# Mutations in a minibinder against dethiobiotin synthetase

The target is an actinomycete dethiobiotin synthetase, an enzyme of biotin biosynthesis. Its site combines an exposed strand edge, a neighbouring helix with a hydrophobic face, and a rim of charged residues.

Target sequence: MPSIQVAVCGPRDCTPTDADNAREIGRLLAEAGATVLCGGGTGVMAAVAEGASRAGGLVIGVRPDTDREQVCDGLSAVLYTNMGEARNAVIVWSADAVIVVGGSWGTLSEVALARRRGGVPVISVGGWRVHDADGRPLDAGIEVRTPAAAVATALSCLPPSVSGADGDAAGGVG

Starting binder, 77 residues: GEEEEYEYSMTFEDPDVTDEDWIEFMIRAGEVAEENDMFDMDALEFAKTPEFKAAYDEFFSEQGDGEALRIERERTN

A model of the two together, with the target as the first chain:
Amino acid sequence: MPSIQVAVCGPRDCTPTDADNAREIGRLLAEAGATVLCGGGTGVMAAVAEGASRAGGLVIGVRPDTDREQVCDGLSAVLYTNMGEARNAVIVWSADAVIVVGGSWGTLSEVALARRRGGVPVISVGGWRVHDADGRPLDAGIEVRTPAAAVATALSCLPPSVSGADGDAAGGVG
Amino acid sequence: GEEEEYEYSMTFEDPDVTDEDWIEFMIRAGEVAEENDMFDMDALEFAKTPEFKAAYDEFFSEQGDGEALRIERERTN
């Protein structure tokens, strides 16, 4: 059984706060034995790869192009999809949970892809929020304030088909 | 420096907006932003572009007399 796979999404031109949060999320995911999925570019993508790789984690980058020179450091493997923005669907469908750090119109598009898929938890740290006319959240995301809360929440909300996820650094097997 | 950081929230003011409507609109808005190299543009400035308005009208052209989408920001630093 593959280990738990957590996607981390966020803007490629992010704030220092977003970068700090992403880096810490990456570290915590790696320490929990989760595989990190990201876009392999700049901003949040680069920060999460840095944090996870420094902690010895497995980080997979899913690129929109085929340009081997535009990938961030810290990736264990790189998938060069040449799909453009459609690569986001690969990330979202491969994830057992999605953590969003910060926001942009592009990052909201990834949240919307997760919602269209359904059945995958979305956790937001500093992200944008979307509401209906009654003030109820449309994005179905779980807002948290810290990297630790984001990782703990993502790992506690895993789909029922993912077994053996709690407590250990060992890879999951059911 | 002392650069201001913002979070944005968006409210669809029309009660008839469904989950499918906002989902497909947000996916389209992200595509438009990327296709036009506007991906990192300020959220309120992107919402003023003809490209955004065209995408918005594709899904919401006959919304009521008032503003159908309200965008607000909150300083985070």
């Amino acid at each position: 059984m593959p280990s738990i796979q957590v996607a981390v999404c966020g803007p490629r031109d992010c704030t220092p706060t977003d970068a700090d949060n992403a880096r810490e999320i990456g570290r915590l995911l790696a320490e929990a034995g989760a595989t990190v999925l990201c876009g392999g570019g700049t901003g949040v993508m680069a920060a999460v790869a840095e944090g996870a790789s420094r902690a010895g984690g497995l980080v997979i980058g899913v690129r929109p192009d085929t340009d081997r020179e535009q990938v961030c450091d810290g990736l264990s493997a790189v998938l060069y999809t040449n799909m453009g923005e459609a690569r986001n669907a690969v990330i979202v469908w491969s994830a057992d949970a999605v953590i969003v750090v910060g926001g942009s119109w592009g990052t909201l598009s990834e949240v919307a892809l997760a919602r269209r898929r359904g059945g995958v938890p979305v956790i937001s740290v500093g992200g944008w929020r979307v509401h209906d006319a009654d003030g109820r959240p449309l994005d179905a995301g779980i807002e948290v304030r810290t990297p630790a809360a984001a990782v703990a929440t993502a790992l506690s909300c895993l789909p029922p088909s993912v077994s053996g996820a709690d407590g250990d650094a060992a890879g999951g097997v059911g | 420096g002392e650069e201001e950081e913002y979070e944005y929230s968006m409210t669809f003011e029309d009660p008839d907006v469904t989950d499918e409507d906002w989902i497909e609109f947000m996916i389209r808005a992200g595509e438009v932003a990327e296709e036009n190299d506007m991906f990192d543009m300020d959220a309120l400035e992107f919402a003023k572009t003809p490209e955004f308005k065209a995408a918005y009208d594709e899904f919401f052209s006959e919304q009521g007399d008032g503003e159908a989408l309200r965008i607000e920001r909150e300083r985070t630093n």

The binder's first strand pairs with the target's backbone at R129, H131 and A133. Its first helix lies against the target helix spanning W105 to R116, and several binder side chains gather around target W105. All structures and binding effects described here come from computation rather than experiment. Each variant is compared with the baseline, the best design up to that point.

## M10->Y + E31->N

Computed binding goes down sharply. Binder M10, on the first strand, rests against target W105, L108 and W128 while its backbone pairs with R129 and H131. Binder E31, on the first helix, only grazes target E85. The variant cannot be placed reliably on the target, so its contacts are unknown. A rigid tyrosine ring may not fit where flexible methionine does, but the two mutations are not separated. The starting design remains the baseline.

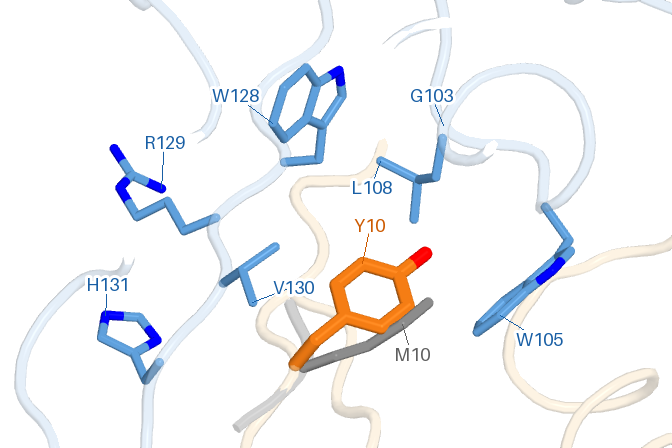
Binder M10->Y near target W105, L108 and W128, with the old side chain gray, the new one orange and target residues blue. Only one of the repeated predictions is pictured each time, with dashes for its possible hydrogen bonds; only those that persist from model to model count as bonds in the text.

## M26->A

This mutation is predicted to strengthen binding. Binder M26, on the first helix, touches target W105 and L108, whereas alanine reaches only L108. Binder W22 now also meets L108, and binder E34 meets target G84. Removing a long side chain plausibly lets the helix settle more closely against the target. M26->A is carried forward.

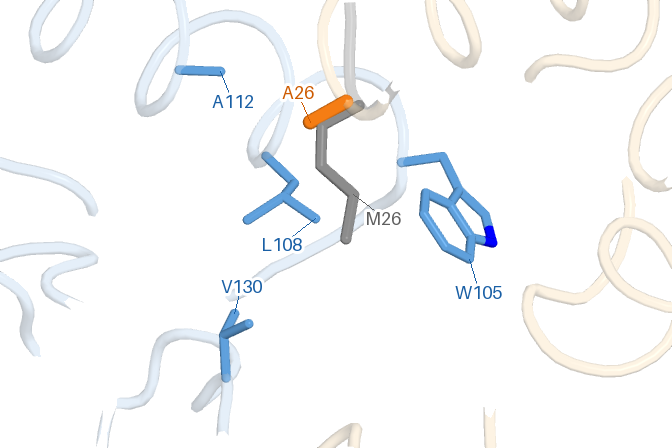
Binder M26->A with target W105, L108, A112 and V130.

## I27->Y

Predicted binding is greatly reduced. Binder I27, on the first helix, sits among target A112, L113 and R116. Tyrosine keeps L113 and reaches S109 but gives up the other two, and binder E34 loses target G84. This patch of the target helix appears to suit a compact aliphatic group better than a long aromatic one. The baseline keeps I27.

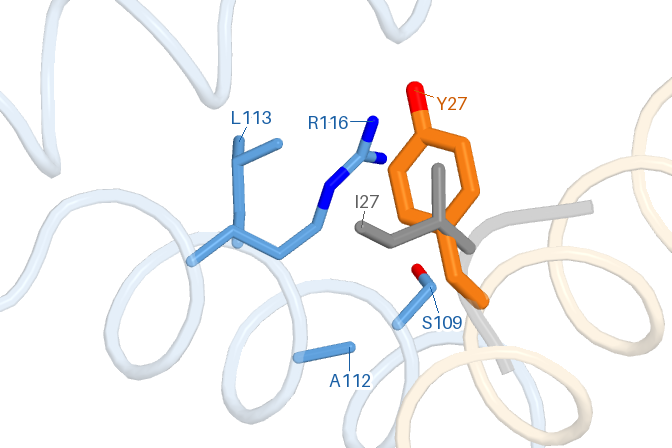
Binder I27->Y with target S109, A112, L113 and R116.

## I71->S

A large drop in computed binding follows. Binder I71, on the second strand, contributes to the nonpolar surroundings of target W105, while serine makes no lasting target contact. Binder E5 also loses its contacts with target T15 and T17. A small polar residue probably leaves the tryptophan less well covered and may loosen the binder's own core. The mutation is not retained.

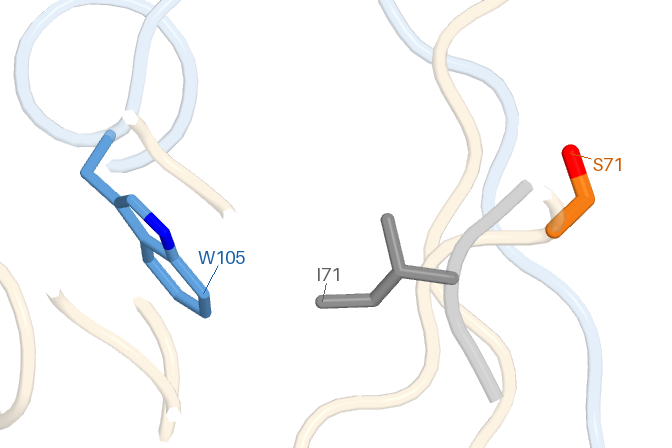
Binder I71->S beside target W105.

## A43->I

Isoleucine here is predicted to weaken binding severely. Binder A43, on the second helix, touches target W128 and forms a backbone hydrogen bond to W105. Isoleucine touches more of the target, namely S104, W105 and W128, but that hydrogen bond disappears, as does one from binder E34 to the backbone of target E85. The branched side chain may push the binder out of position. Alanine stays.

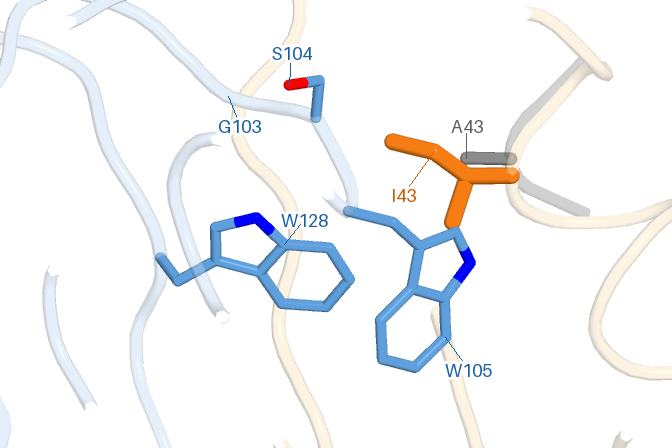
Binder A43->I with target S104, W105 and W128.

## M10->Q + V17->W

Computed binding falls steeply, and no dependable bound arrangement emerges. Glutamine would put a polar amide where binder M10 meets the hydrophobic target residues W105, L108, W128 and V130. Tryptophan adds bulk at binder V17, a loop residue that only brushes target L138. Burying an amide without hydrogen-bond partners is a plausible cost, although either mutation could be responsible. Neither is kept.

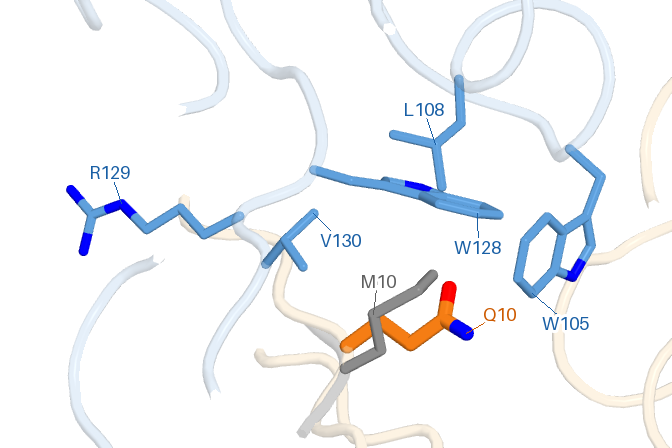
Binder M10->Q with target W105, L108, W128 and V130.

## F39->L

Predicted binding is improved. Binder F39, in the loop after the first helix, lies against target E85 and G106. The smaller leucine makes only marginal contact with these and with target R12. The contacts do not explain the gain, though leucine may be easier to accommodate at this polar edge. F39->L joins M26->A in the baseline.

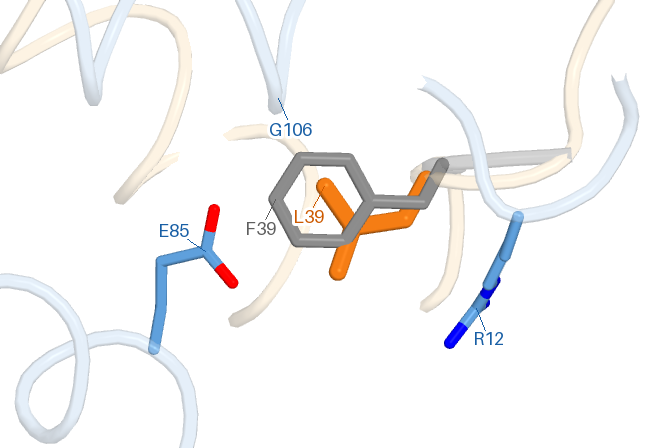
Binder F39->L with target R12, E85 and G106.

## A43->D

Predicted binding is essentially unchanged. Aspartate preserves the backbone hydrogen bond to target W105 and the contact with W128, adds a hydrogen bond to the W105 backbone, and lies against S104 and W105. Binder A29, however, loses its contact with W105. The contrast with isoleucine suggests that a larger residue is tolerated here if the backbone bond survives. The baseline retains A43.

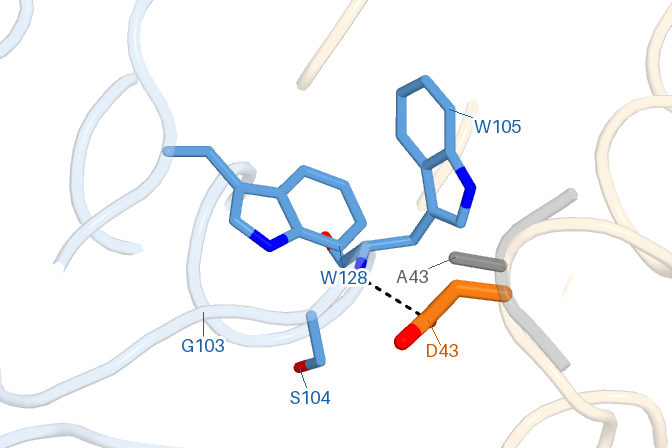
Binder A43->D with target S104, W105 and W128.

## F46->Y

Computed binding stays about level. Binder F46, on the second helix, lies against target W105, and tyrosine does the same. The shared aromatic ring seems to provide the interaction, with no evident benefit from the hydroxyl. The mutation is not adopted.

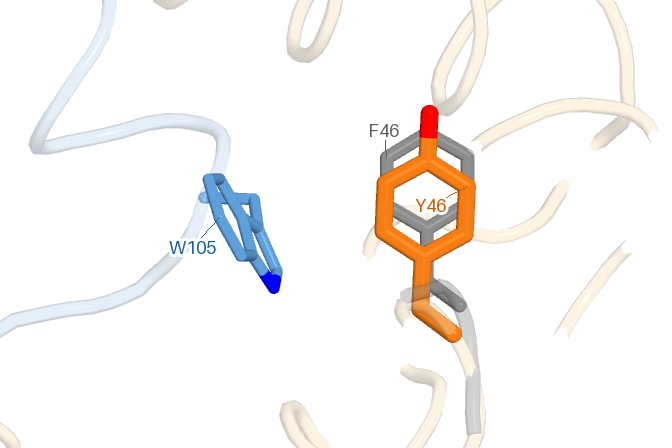
Binder F46->Y beside target W105.

## E13->A + I27->P

The pair is predicted to diminish binding greatly. Binder loop position 13 has only a glancing contact with target A133, before and after. Proline at binder position 27 keeps target A112 but loses L113 and R116, and the hydrogen bonds from binder E34 and A43 to the target are lost too. Proline lacks the amide hydrogen that a helix needs, making it the likelier cause, though it is not tested alone. The baseline stands.

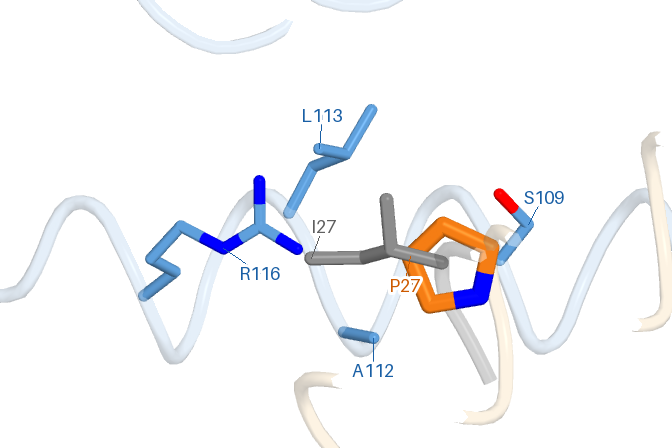
Binder I27->P with target A112, L113 and R116.

## I23->Y

There is little change in predicted binding. Like binder I23 on the first helix, tyrosine contacts target A112, R115 and R116, and it adds hydrogen bonds to target D139. Meanwhile binder D19 loses its salt bridge with target R115 and comes close to the similarly charged D139. The poorer charge arrangement may cancel the new bonds. I23 is retained.

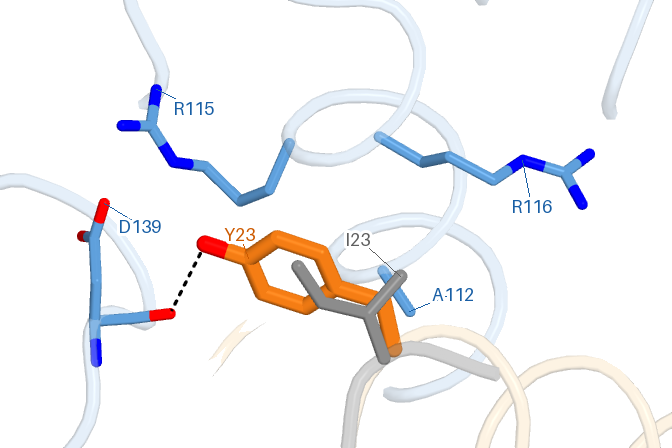
Binder I23->Y with target A112, R115, R116 and D139.

## E3->M + I27->S

Computed binding goes down by a wide margin. Near the binder's N terminus, methionine reaches target P16, where E3 had no stable contact. Serine at binder position 27 trades packing against target A112, L113 and R116 for a hydrogen bond to R116, and the salt bridge from binder D19 to target R115 is lost. Lost hydrophobic packing would agree with the other variants at position 27, although E3->M may contribute. Both mutations are dropped.

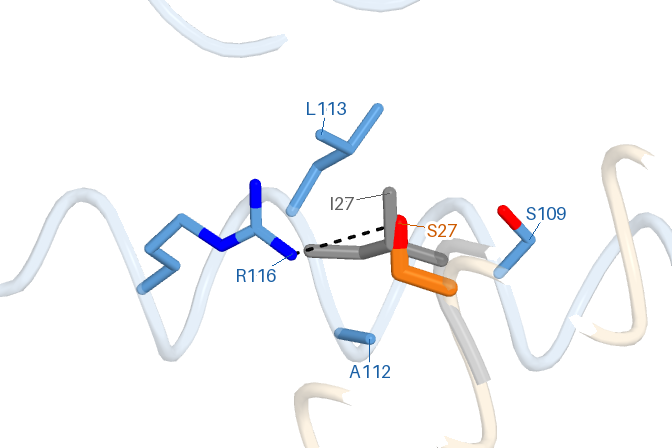
Binder I27->S with target A112, L113 and R116.

## F25->W

The larger ring is predicted to weaken binding. Binder F25, on the first helix, rests against target W105, which the new tryptophan scarcely reaches. Binder M10 also loses its contact with target W128 and a hydrogen bond to H131. The indole may fit poorly and disturb the neighbouring strand. F25 remains in the baseline.

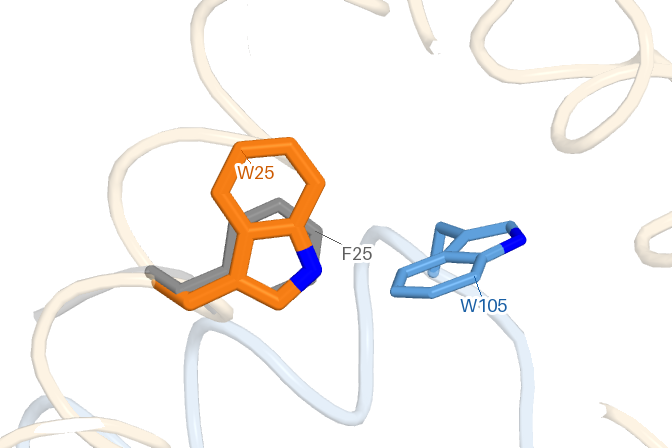
Binder F25->W beside target W105.

## P15->V

Predicted binding holds roughly steady. Proline and valine at this binder loop position both just skim target A133. A new contact between binder T11 and target H131 brings no clear advantage. Position 15 appears peripheral, and the mutation is not carried forward.

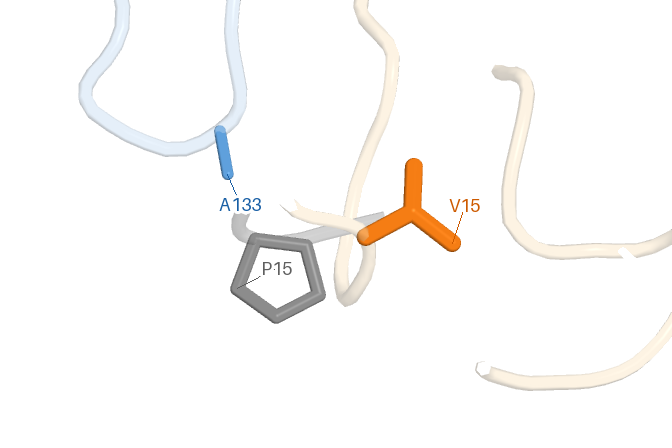
Binder P15->V near target A133.

## E34->Y

This mutation leaves computed binding about the same. Binder E34, on the first helix, touches target G84 and E85 and hydrogen-bonds to the E85 backbone, despite their like charges. Tyrosine removes the repulsion and adds contact with target P64, but forfeits the hydrogen bond. These effects may offset each other, and the baseline keeps E34.

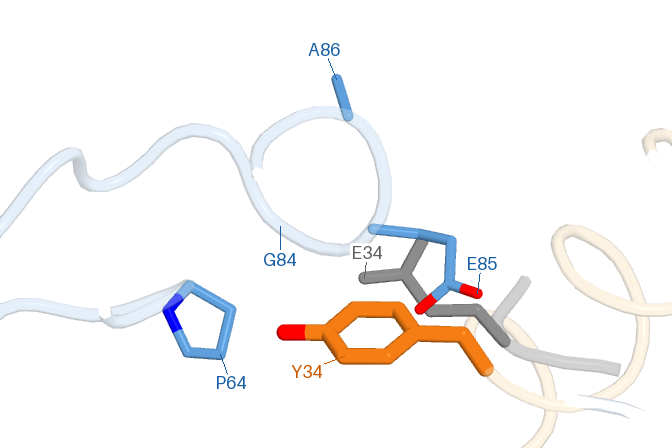
Binder E34->Y with target P64, G84 and E85.

## S9->T + M10->L

Together these first-strand mutations are predicted to boost binding. Binder S9 touches target R129, while threonine also reaches H131, as does the adjacent binder T11. Leucine keeps methionine's contacts with target W105 and W128 and its backbone pairing with R129 and H131, though it loses L108 and an additional hydrogen bond to H131. Threonine favors strand geometry and leucine is hydrophobic with less flexibility than methionine, so either could help. Both enter the baseline.

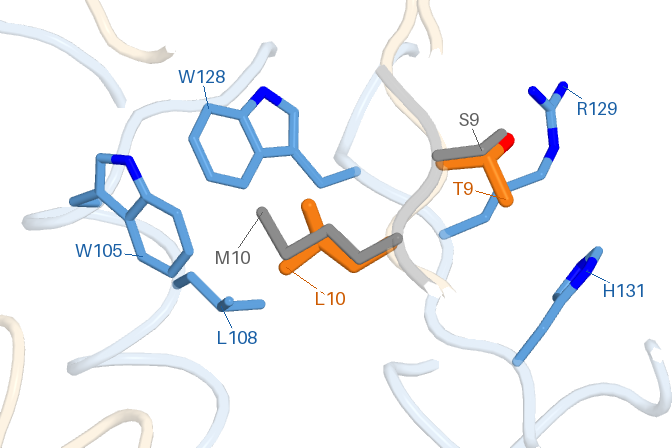
Binder S9->T + M10->L with target W105, W128, R129 and H131.

## Y8->Q + A43->D

Predicted binding is reduced. On the binder's first strand, glutamine retains the contact of Y8 with target W128 and its backbone pairing with R129. Aspartate again adds a hydrogen bond to the backbone of target W105, while binder E5 loses target T15. Because A43->D alone is neutral on an earlier baseline, Y8->Q is the likelier cause, perhaps because an amide covers W128 less well than an aromatic ring. Neither mutation is kept.

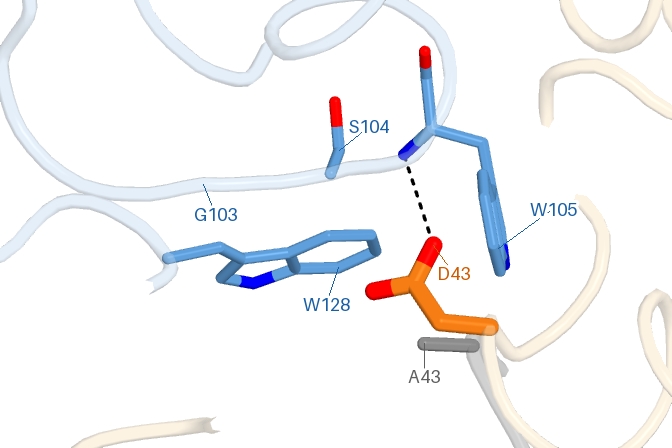
Binder A43->D with target G103, S104, W105 and W128.

## M26->A + F39->L + S9->T + M10->L

The best design carries these four mutations. Its computed binding is far stronger than that of the starting design, and its interface is modelled with confidence.

Final sequence: GEEEEYEYTLTFEDPDVTDEDWIEFAIRAGEVAEENDMLDMDALEFAKTPEFKAAYDEFFSEQGDGEALRIERERTN

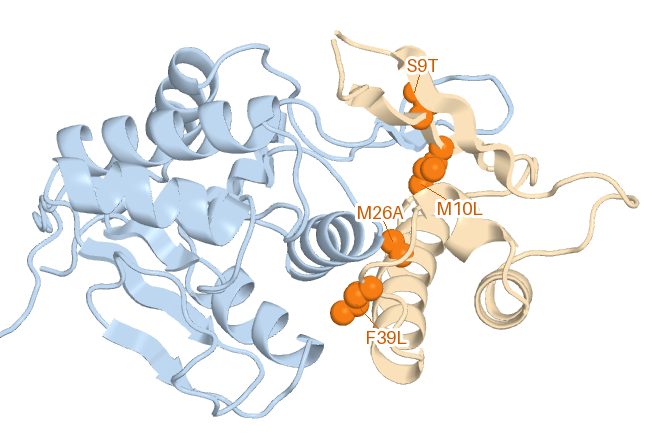
The final complex, with the target pale blue, the binder pale orange and side chains that differ from the start as orange spheres.

## What the predictions favor

The predictions favor a binder strand whose positions 8, 10 and 12 pair with the backbone of target R129, H131 and A133. The preferred combination has an aromatic residue at binder position 8, threonine at 9 and a medium-sized aliphatic residue at 10. Variants with tyrosine or glutamine at 10 fare very poorly, although each carries a second mutation.

Target W105 is best served by a close-fitting hydrophobic surround, with phenylalanine at binder position 25, alanine at 26, an aromatic ring at 46 and isoleucine at 71. Binder position 43 should preserve its backbone hydrogen bond to W105, as alanine and aspartate do. Against target A112, L113 and R116, isoleucine is the favored residue at binder position 27, while 23 accepts isoleucine or tyrosine. At the rim, leucine is preferred to phenylalanine at binder position 39, and binder D19, E24 and D40 form modelled salt bridges with target R115, R116 and R12, respectively.

The predictions argue against extra bulk at binder position 25, isoleucine at 43, serine at 71, and tyrosine, proline or serine at 27. Added contacts at positions 23 and 34 bring no clear gain in predicted binding, which seems to depend more on how well the hydrophobic side chains fit and whether the backbone pairing is preserved.